Mutations in a nanobody directed at a HalOD1 output domain

The starting design is a 118-residue nanobody (VHH) modelled against a HalOD1 output domain-containing protein from Saliphagus. Every structure and every effect on binding reported here is computed, not measured in an experiment. Residues are numbered sequentially along each chain, without an antibody numbering scheme.

Target sequence: MDTGEVVRRRIGGAETPTTAVVTAIADVRGVETADVTPLHDSVDPDALNGLFESTSRRSRAGTVTFDHDGHRIELSFDDRMTVEVAALE

Starting nanobody: QVQLQESGGGLVQPGGSLRLSCAASGSLSDSYAMGWYRQVPGKERELVATILGSVVLQFADSARGRFTISRGNAKNTVYLQMNNLKPEDTAVYYCWSINARTLTGETWGQGTQVTVSS

The nanobody's CDR2 lies along a target strand, with backbone hydrogen bonds from Val56 to target Thr65 and from Gln58 to target Thr63. Binder Thr50, Leu52, Leu57, Trp96 and Ala100 gather around Leu51 on a neighboring target helix. Binder Ser31 and Arg101 engage the acidic patch formed by target Asp44 and Asp46, while binder Glu106 pairs with target Arg58. Each mutant is made from, and compared with, the best design so far, called the incumbent.

1. Serine 31 to alanine in CDR1, with alanine 100 to phenylalanine and leucine 103 to valine in CDR3, ranks far lower. No reliable pose emerges, so only the old contacts offer clues. Alanine lacks the hydroxyl that lets Ser31 bond to target Asp44, phenylalanine adds bulk where Ala100 meets target Ala47 and Leu51, and valine shortens a side chain resting on target Gly50 and Glu53. Their effects cannot be separated.

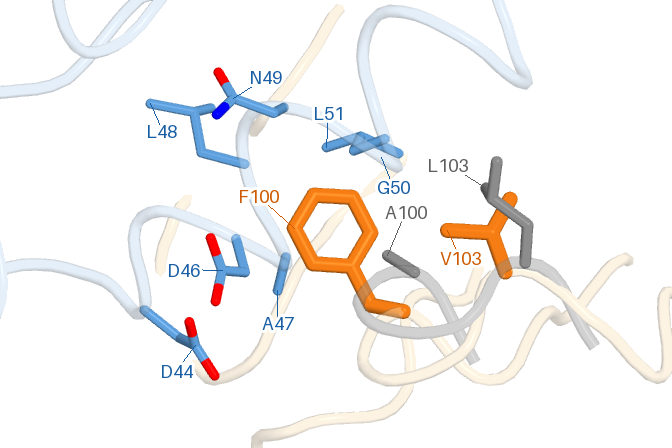
Alanine 100 to phenylalanine and leucine 103 to valine, overlaid on the earlier pose near target Ala47, Gly50 and Leu51, with old side chains gray, new ones orange and target residues blue. Here and below, any dashes link polar atoms that lie close in one sampled model; some don't hold up in repeat predictions, and the text doesn't count them.

2. With valine 55 to serine and leucine 57 to phenylalanine in CDR2, plus leucine 103 to glycine, the modelled interaction gets much stronger. Ser55 only grazes the target, and binder Val56 takes over the packing on target Val43 and Phe66. Phe57 gives up leucine's contacts with target Leu51, Thr55 and Val64 and now makes the backbone bond to Thr65, while binder Gln58 moves against Val64. Gly103 loses the contacts with target Gly50 and Glu53 and just brushes Ser54. The pattern suggests that CDR2 slides by one residue along the target strand, though no single mutation can be credited. All three are carried forward.

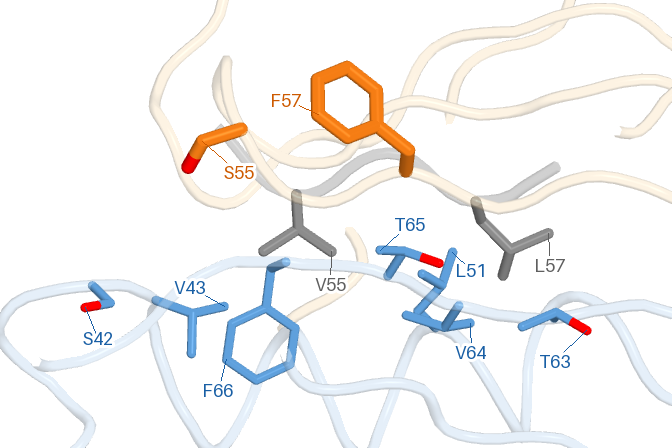
Leucine 57 to phenylalanine and valine 55 to serine, with target Val43, Val64, Thr65 and Phe66.

3. The calculation strongly disfavors leucine 52 to alanine, serine 55 to proline and glycine 103 to serine, and finds no dependable placement. Ser55 and Gly103 hardly touch the target in the incumbent, whereas Leu52 in CDR2 covers target Ala47 and Leu51. Losing that hydrophobic cover is one plausible cause, and proline's restriction of the CDR2 backbone is another.

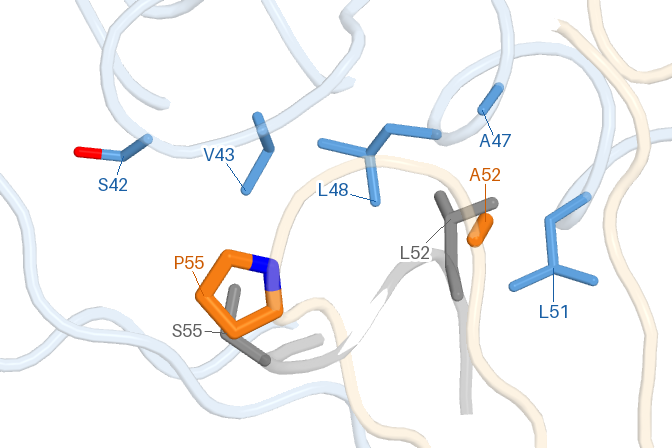
Leucine 52 to alanine and serine 55 to proline, near target Ser42, Val43, Ala47 and Leu51.

4. Phenylalanine 57 to glutamate, alanine 100 to phenylalanine and glycine 103 to glutamine together rank far lower. Glu57 keeps the backbone bond to target Thr65. Phe100 extends its packing from target Ala47 and Leu51 to Gly50 and Arg58, and Gln103 hydrogen-bonds to Arg58 and the Gly50 backbone. Binder Trp96 replaces Trp108 against Arg58. These added contacts do not account for the decline, which may instead reflect crowding in CDR3 or the new charge in CDR2.

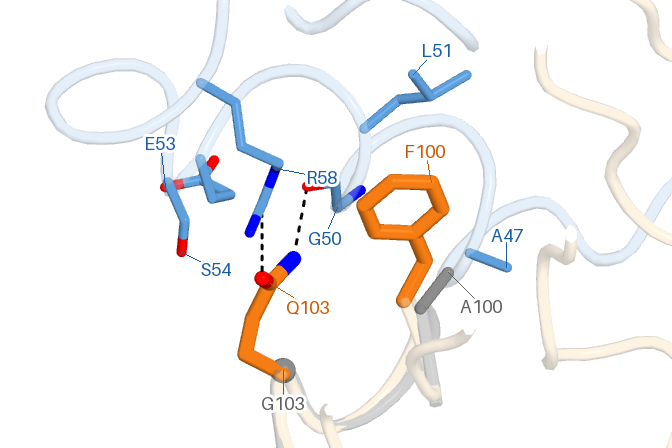
Alanine 100 to phenylalanine and glycine 103 to glutamine, beside target Ala47, Gly50, Leu51 and Arg58.

5. The modelled interaction gets weaker with phenylalanine 57 to serine, isoleucine 98 to arginine and glycine 103 to alanine. Ser57 also preserves the bond to target Thr65, which needs no particular side chain. In CDR3, Arg98 trades packing on target Ser54 for a hydrogen bond to the Gly50 backbone, and Ala103 makes no lasting contact. The new bond may be poor compensation for two lost hydrophobic side chains.

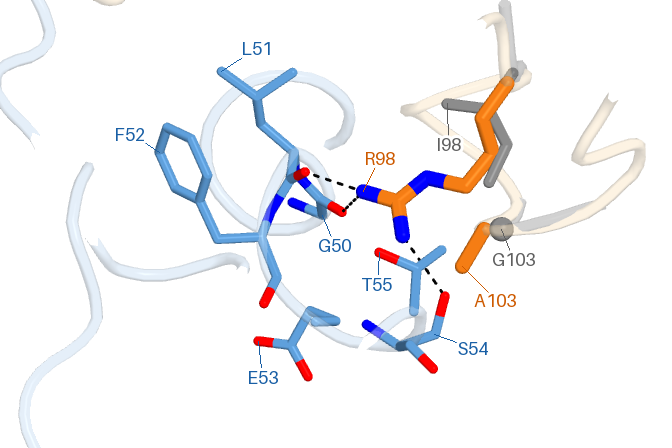
Isoleucine 98 to arginine and glycine 103 to alanine, along target Gly50, Leu51 and Ser54.

6. Arginine 101 to threonine, alone, ranks lower. This CDR3 arginine forms salt bridges with target Asp44 and Asp46 and lies against Ala47, whereas threonine makes only glancing contact with the three. The short, branched side chain apparently cannot engage the acidic patch well.

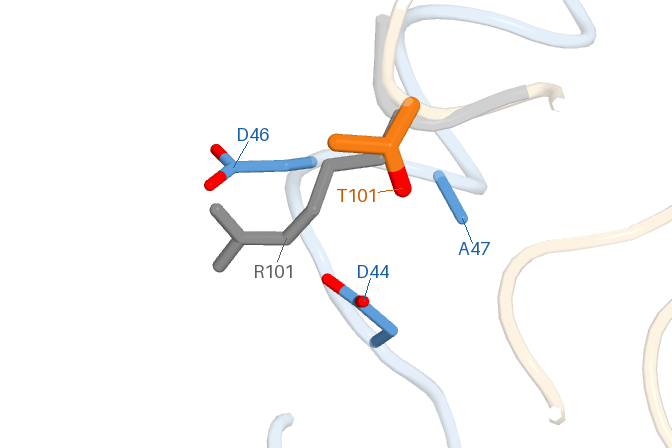
Arginine 101 to threonine, facing target Asp44, Asp46 and Ala47.

7. Alanine 33 to leucine in CDR1 makes the modelled interaction much weaker. Both residues touch target Leu51 only lightly, but the nanobody's pose shifts. The local contacts do not explain the loss, although the shift suggests too little room for leucine.

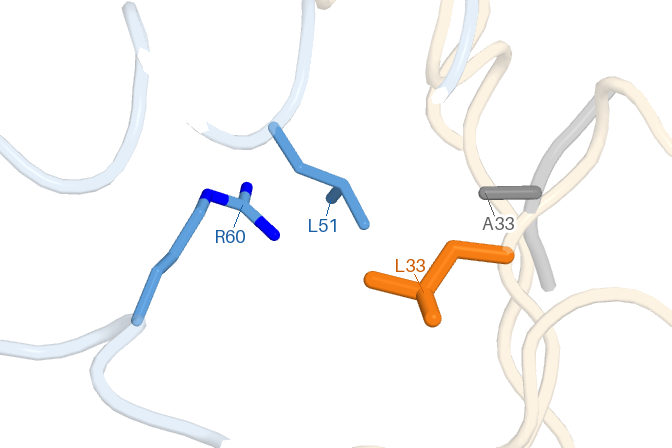
Alanine 33 to leucine, with target Leu51 and Arg60.

8. Arginine 101 to asparagine leaves the ranking about the same, and the incumbent stays. Both salt bridges disappear, but asparagine hydrogen-bonds to target Asp44 and still packs on Ala47. Set beside the threonine result, this suggests that a well-placed polar contact with some packing can substitute for the positive charge.

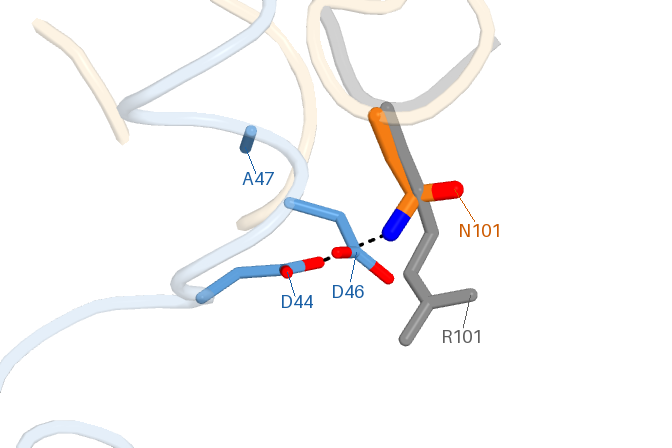
Arginine 101 to asparagine, facing target Asp44, Asp46 and Ala47.

9. Glutamate 106 to glutamine in CDR3 is favored by the calculation. The salt bridge to target Arg58 is lost, and glutamine has no persistent partner in this model. Elsewhere, binder Gln58 gains a hydrogen bond and packing with target Thr55, which binder Trp96 also contacts. Releasing the charge pair may let the nanobody settle more closely on the helix. Gln106 joins the incumbent.

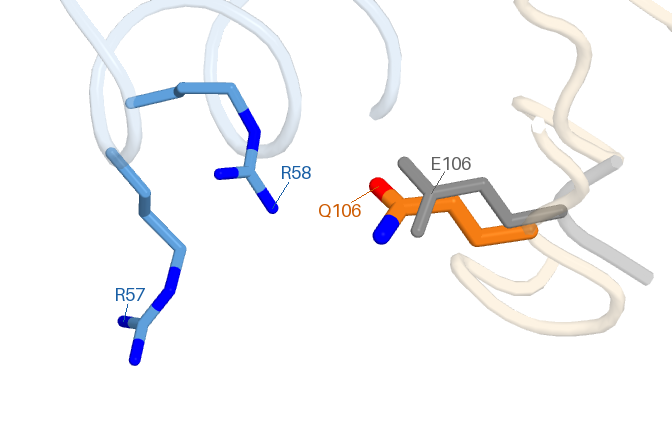
Glutamate 106 to glutamine, near target Arg57 and Arg58.

10. Phenylalanine 57 to leucine, alanine 100 to isoleucine and arginine 101 to histidine rank far lower as a group, without a trustworthy pose. Leucine shrinks the residue whose backbone pairs with target Thr65. Isoleucine may crowd target Ala47, and histidine, shorter than arginine and mostly neutral, is unlikely to bridge both target aspartates. The cause remains unresolved.

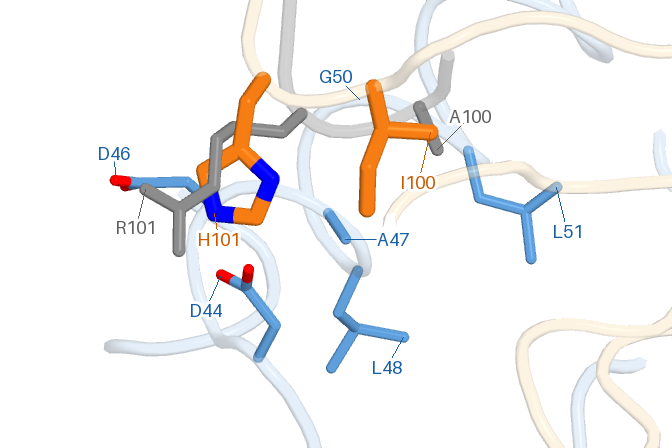
Alanine 100 to isoleucine and arginine 101 to histidine, overlaid on the earlier pose near target Asp44, Asp46, Ala47 and Leu51.

11. Valine 56 to glycine is strongly disfavored by the calculation, and this one change leaves the complex without a well-defined pose. In the incumbent, Val56 sits against target Val43 and Phe66. Glycine removes that hydrophobic contact and makes the backbone more flexible, so valine probably both anchors CDR2 and helps keep it extended.

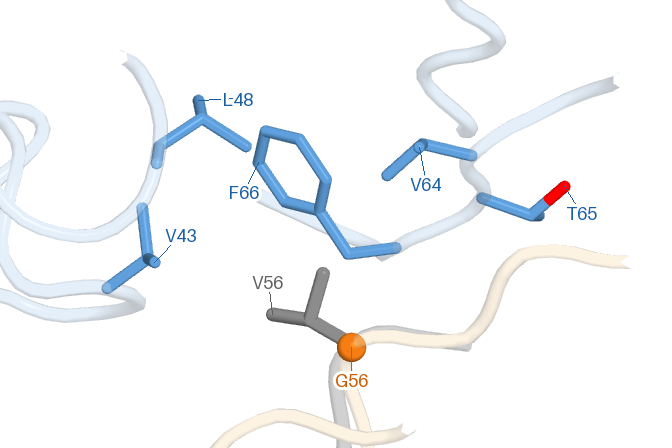
Valine 56 to glycine, overlaid on the earlier pose beside target Val43, Leu48 and Phe66.

12. Serine 55 to lysine, phenylalanine 57 to histidine and arginine 101 to tyrosine make the modelled interaction far weaker, and no convincing pose is found. Lysine puts a long, charged side chain where serine skims target Ser42, Thr65 and Phe66, and histidine makes position 57 more polar. Tyrosine cannot form salt bridges with target Asp44 and Asp46, but the asparagine mutant suggests that losing the charge is not explanation enough.

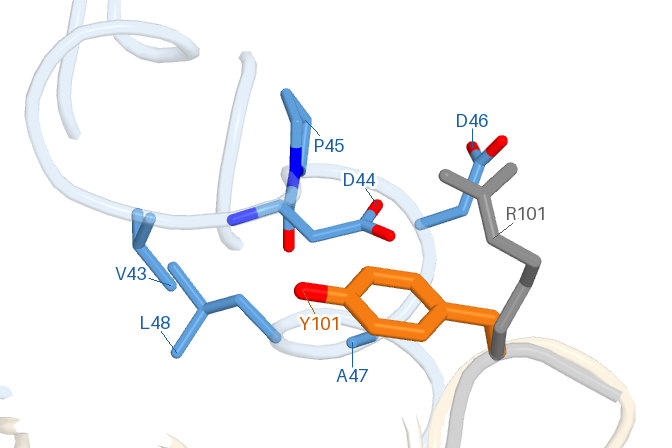
Arginine 101 to tyrosine, overlaid on the earlier pose near target Asp44, Asp46 and Ala47.

13. With glutamine 58 to leucine in CDR2, the modelled interaction gets stronger. Glutamine's hydrogen bonds to target Thr55 and the Ala61 backbone give way to packing on Leu51, Thr55, Thr63, Val64 and Phe77. This largely nonpolar pocket between helix and sheet appears to suit leucine better than an amide. Framework Asp61 also leaves the vicinity of the like-charged target Asp78, and binder Thr50 gains contact with target Leu51 as Ala100 loses it. Leu58 is carried forward.

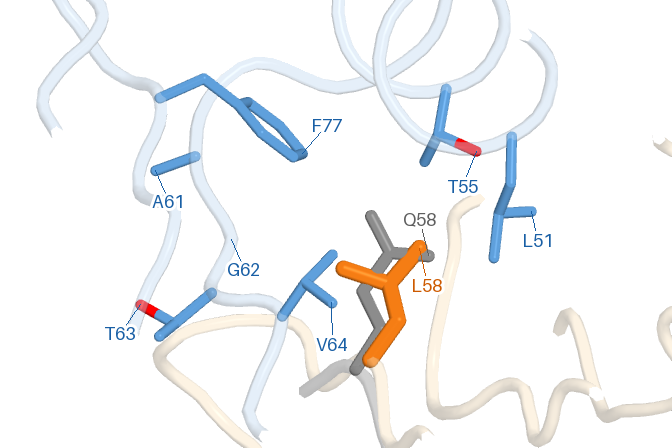
Glutamine 58 to leucine, among target Leu51, Thr55, Thr63, Val64 and Phe77.

14. The combination of alanine 33 to proline, phenylalanine 57 to leucine and phenylalanine 59 to aspartate ranks much lower and cannot be placed with confidence. In the incumbent, the backbones of Phe57 and Phe59 pair with target Thr65 and Thr63. Aspartate is a poor strand former and may loosen this pairing, while proline may distort CDR1 near target Leu51.

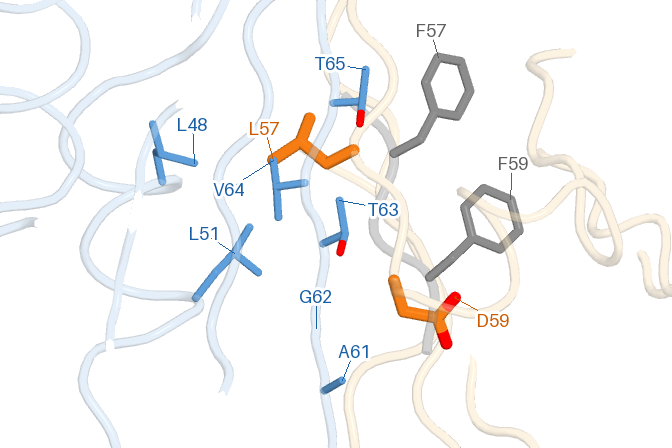
Phenylalanine 57 to leucine and phenylalanine 59 to aspartate, alongside target Thr63, Val64 and Thr65.

15. Phenylalanine 57 to leucine, leucine 58 to arginine and phenylalanine 59 to arginine are heavily disfavored by the calculation, again with no reliable pose. All three lie in the segment paired with target Thr63 to Thr65. Directing arginine toward the nonpolar pocket at target Leu51, Val64 and Phe77 is a likely cost, though its effect is not isolated.

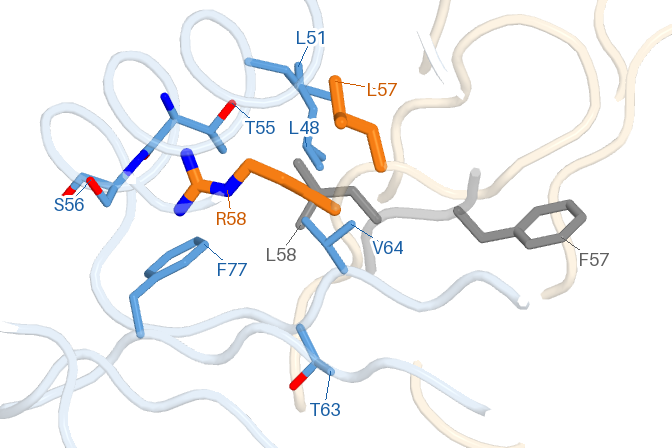
Leucine 58 to arginine and phenylalanine 57 to leucine, overlaid on the earlier pose near target Leu51, Val64 and Phe77.

16. Serine 31 to leucine has little effect on the ranking and is not adopted. Leucine rests against target Asp44 in place of serine's hydrogen bond, and binder Arg101 loses its salt bridge to that residue. These polar links to Asp44 seem dispensable, at least when packing replaces them.

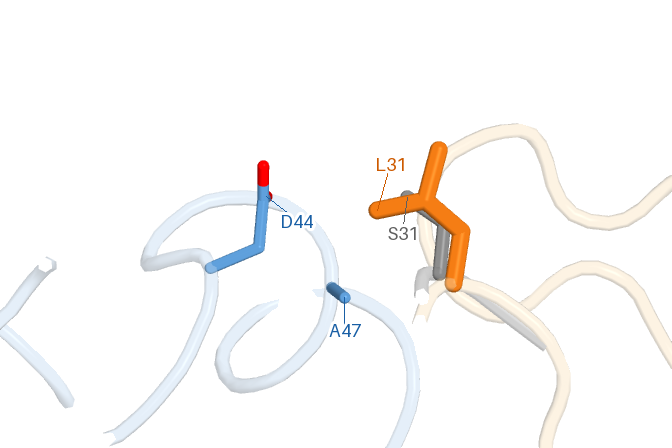
Serine 31 to leucine, beside target Asp44 and Ala47.

The best design overall is mutant 13, which carries Ser55, Phe57, Leu58, Gly103 and Gln106 and ranks far higher than the start. In its confidently predicted interface, Gln106 does hydrogen-bond to target Arg58, and framework Arg64 contacts target Thr63 and forms a salt bridge with Glu74.

Final nanobody: QVQLQESGGGLVQPGGSLRLSCAASGSLSDSYAMGWYRQVPGKERELVATILGSSVFLFADSARGRFTISRGNAKNTVYLQMNNLKPEDTAVYYCWSINARTGTGQTWGQGTQVTVSS

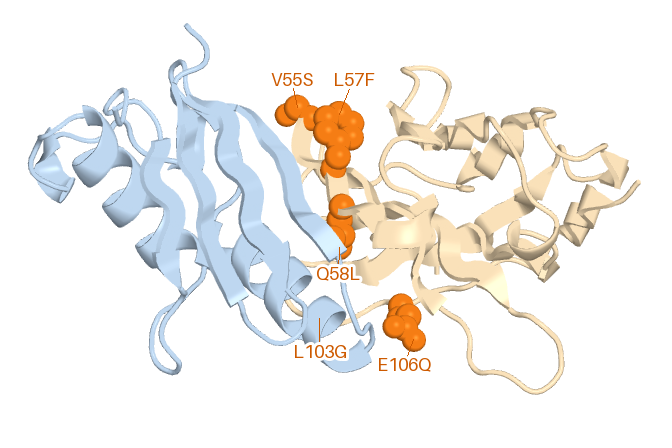
The whole final complex, with the target pale blue, the nanobody pale orange and the side chains that differ from the start as orange spheres.

For this target, the predictions favor a CDR2 strand that pairs with target Thr63 and Thr65 and presents hydrophobic side chains: valine at binder position 56 for target Val43 and Phe66, and leucine at 58 for the pocket around target Leu51, Val64 and Phe77. Binder Leu52 and a small residue at 100 cover the helix at Ala47, and phenylalanines at 57 and 59 are worth retaining, although none of these four is tested alone. At the target's acidic patch, binder position 101 does comparably well with arginine or asparagine, and position 31 with serine or leucine. Near target Arg58, neutral glutamine at 106 is preferred to glutamate. The calculations argue against glycine at 56, leucine-sized bulk at 33 and threonine at 101. Less certainly, since the evidence comes from combined mutations, they also discourage charges at 57 to 59 and large side chains at 100.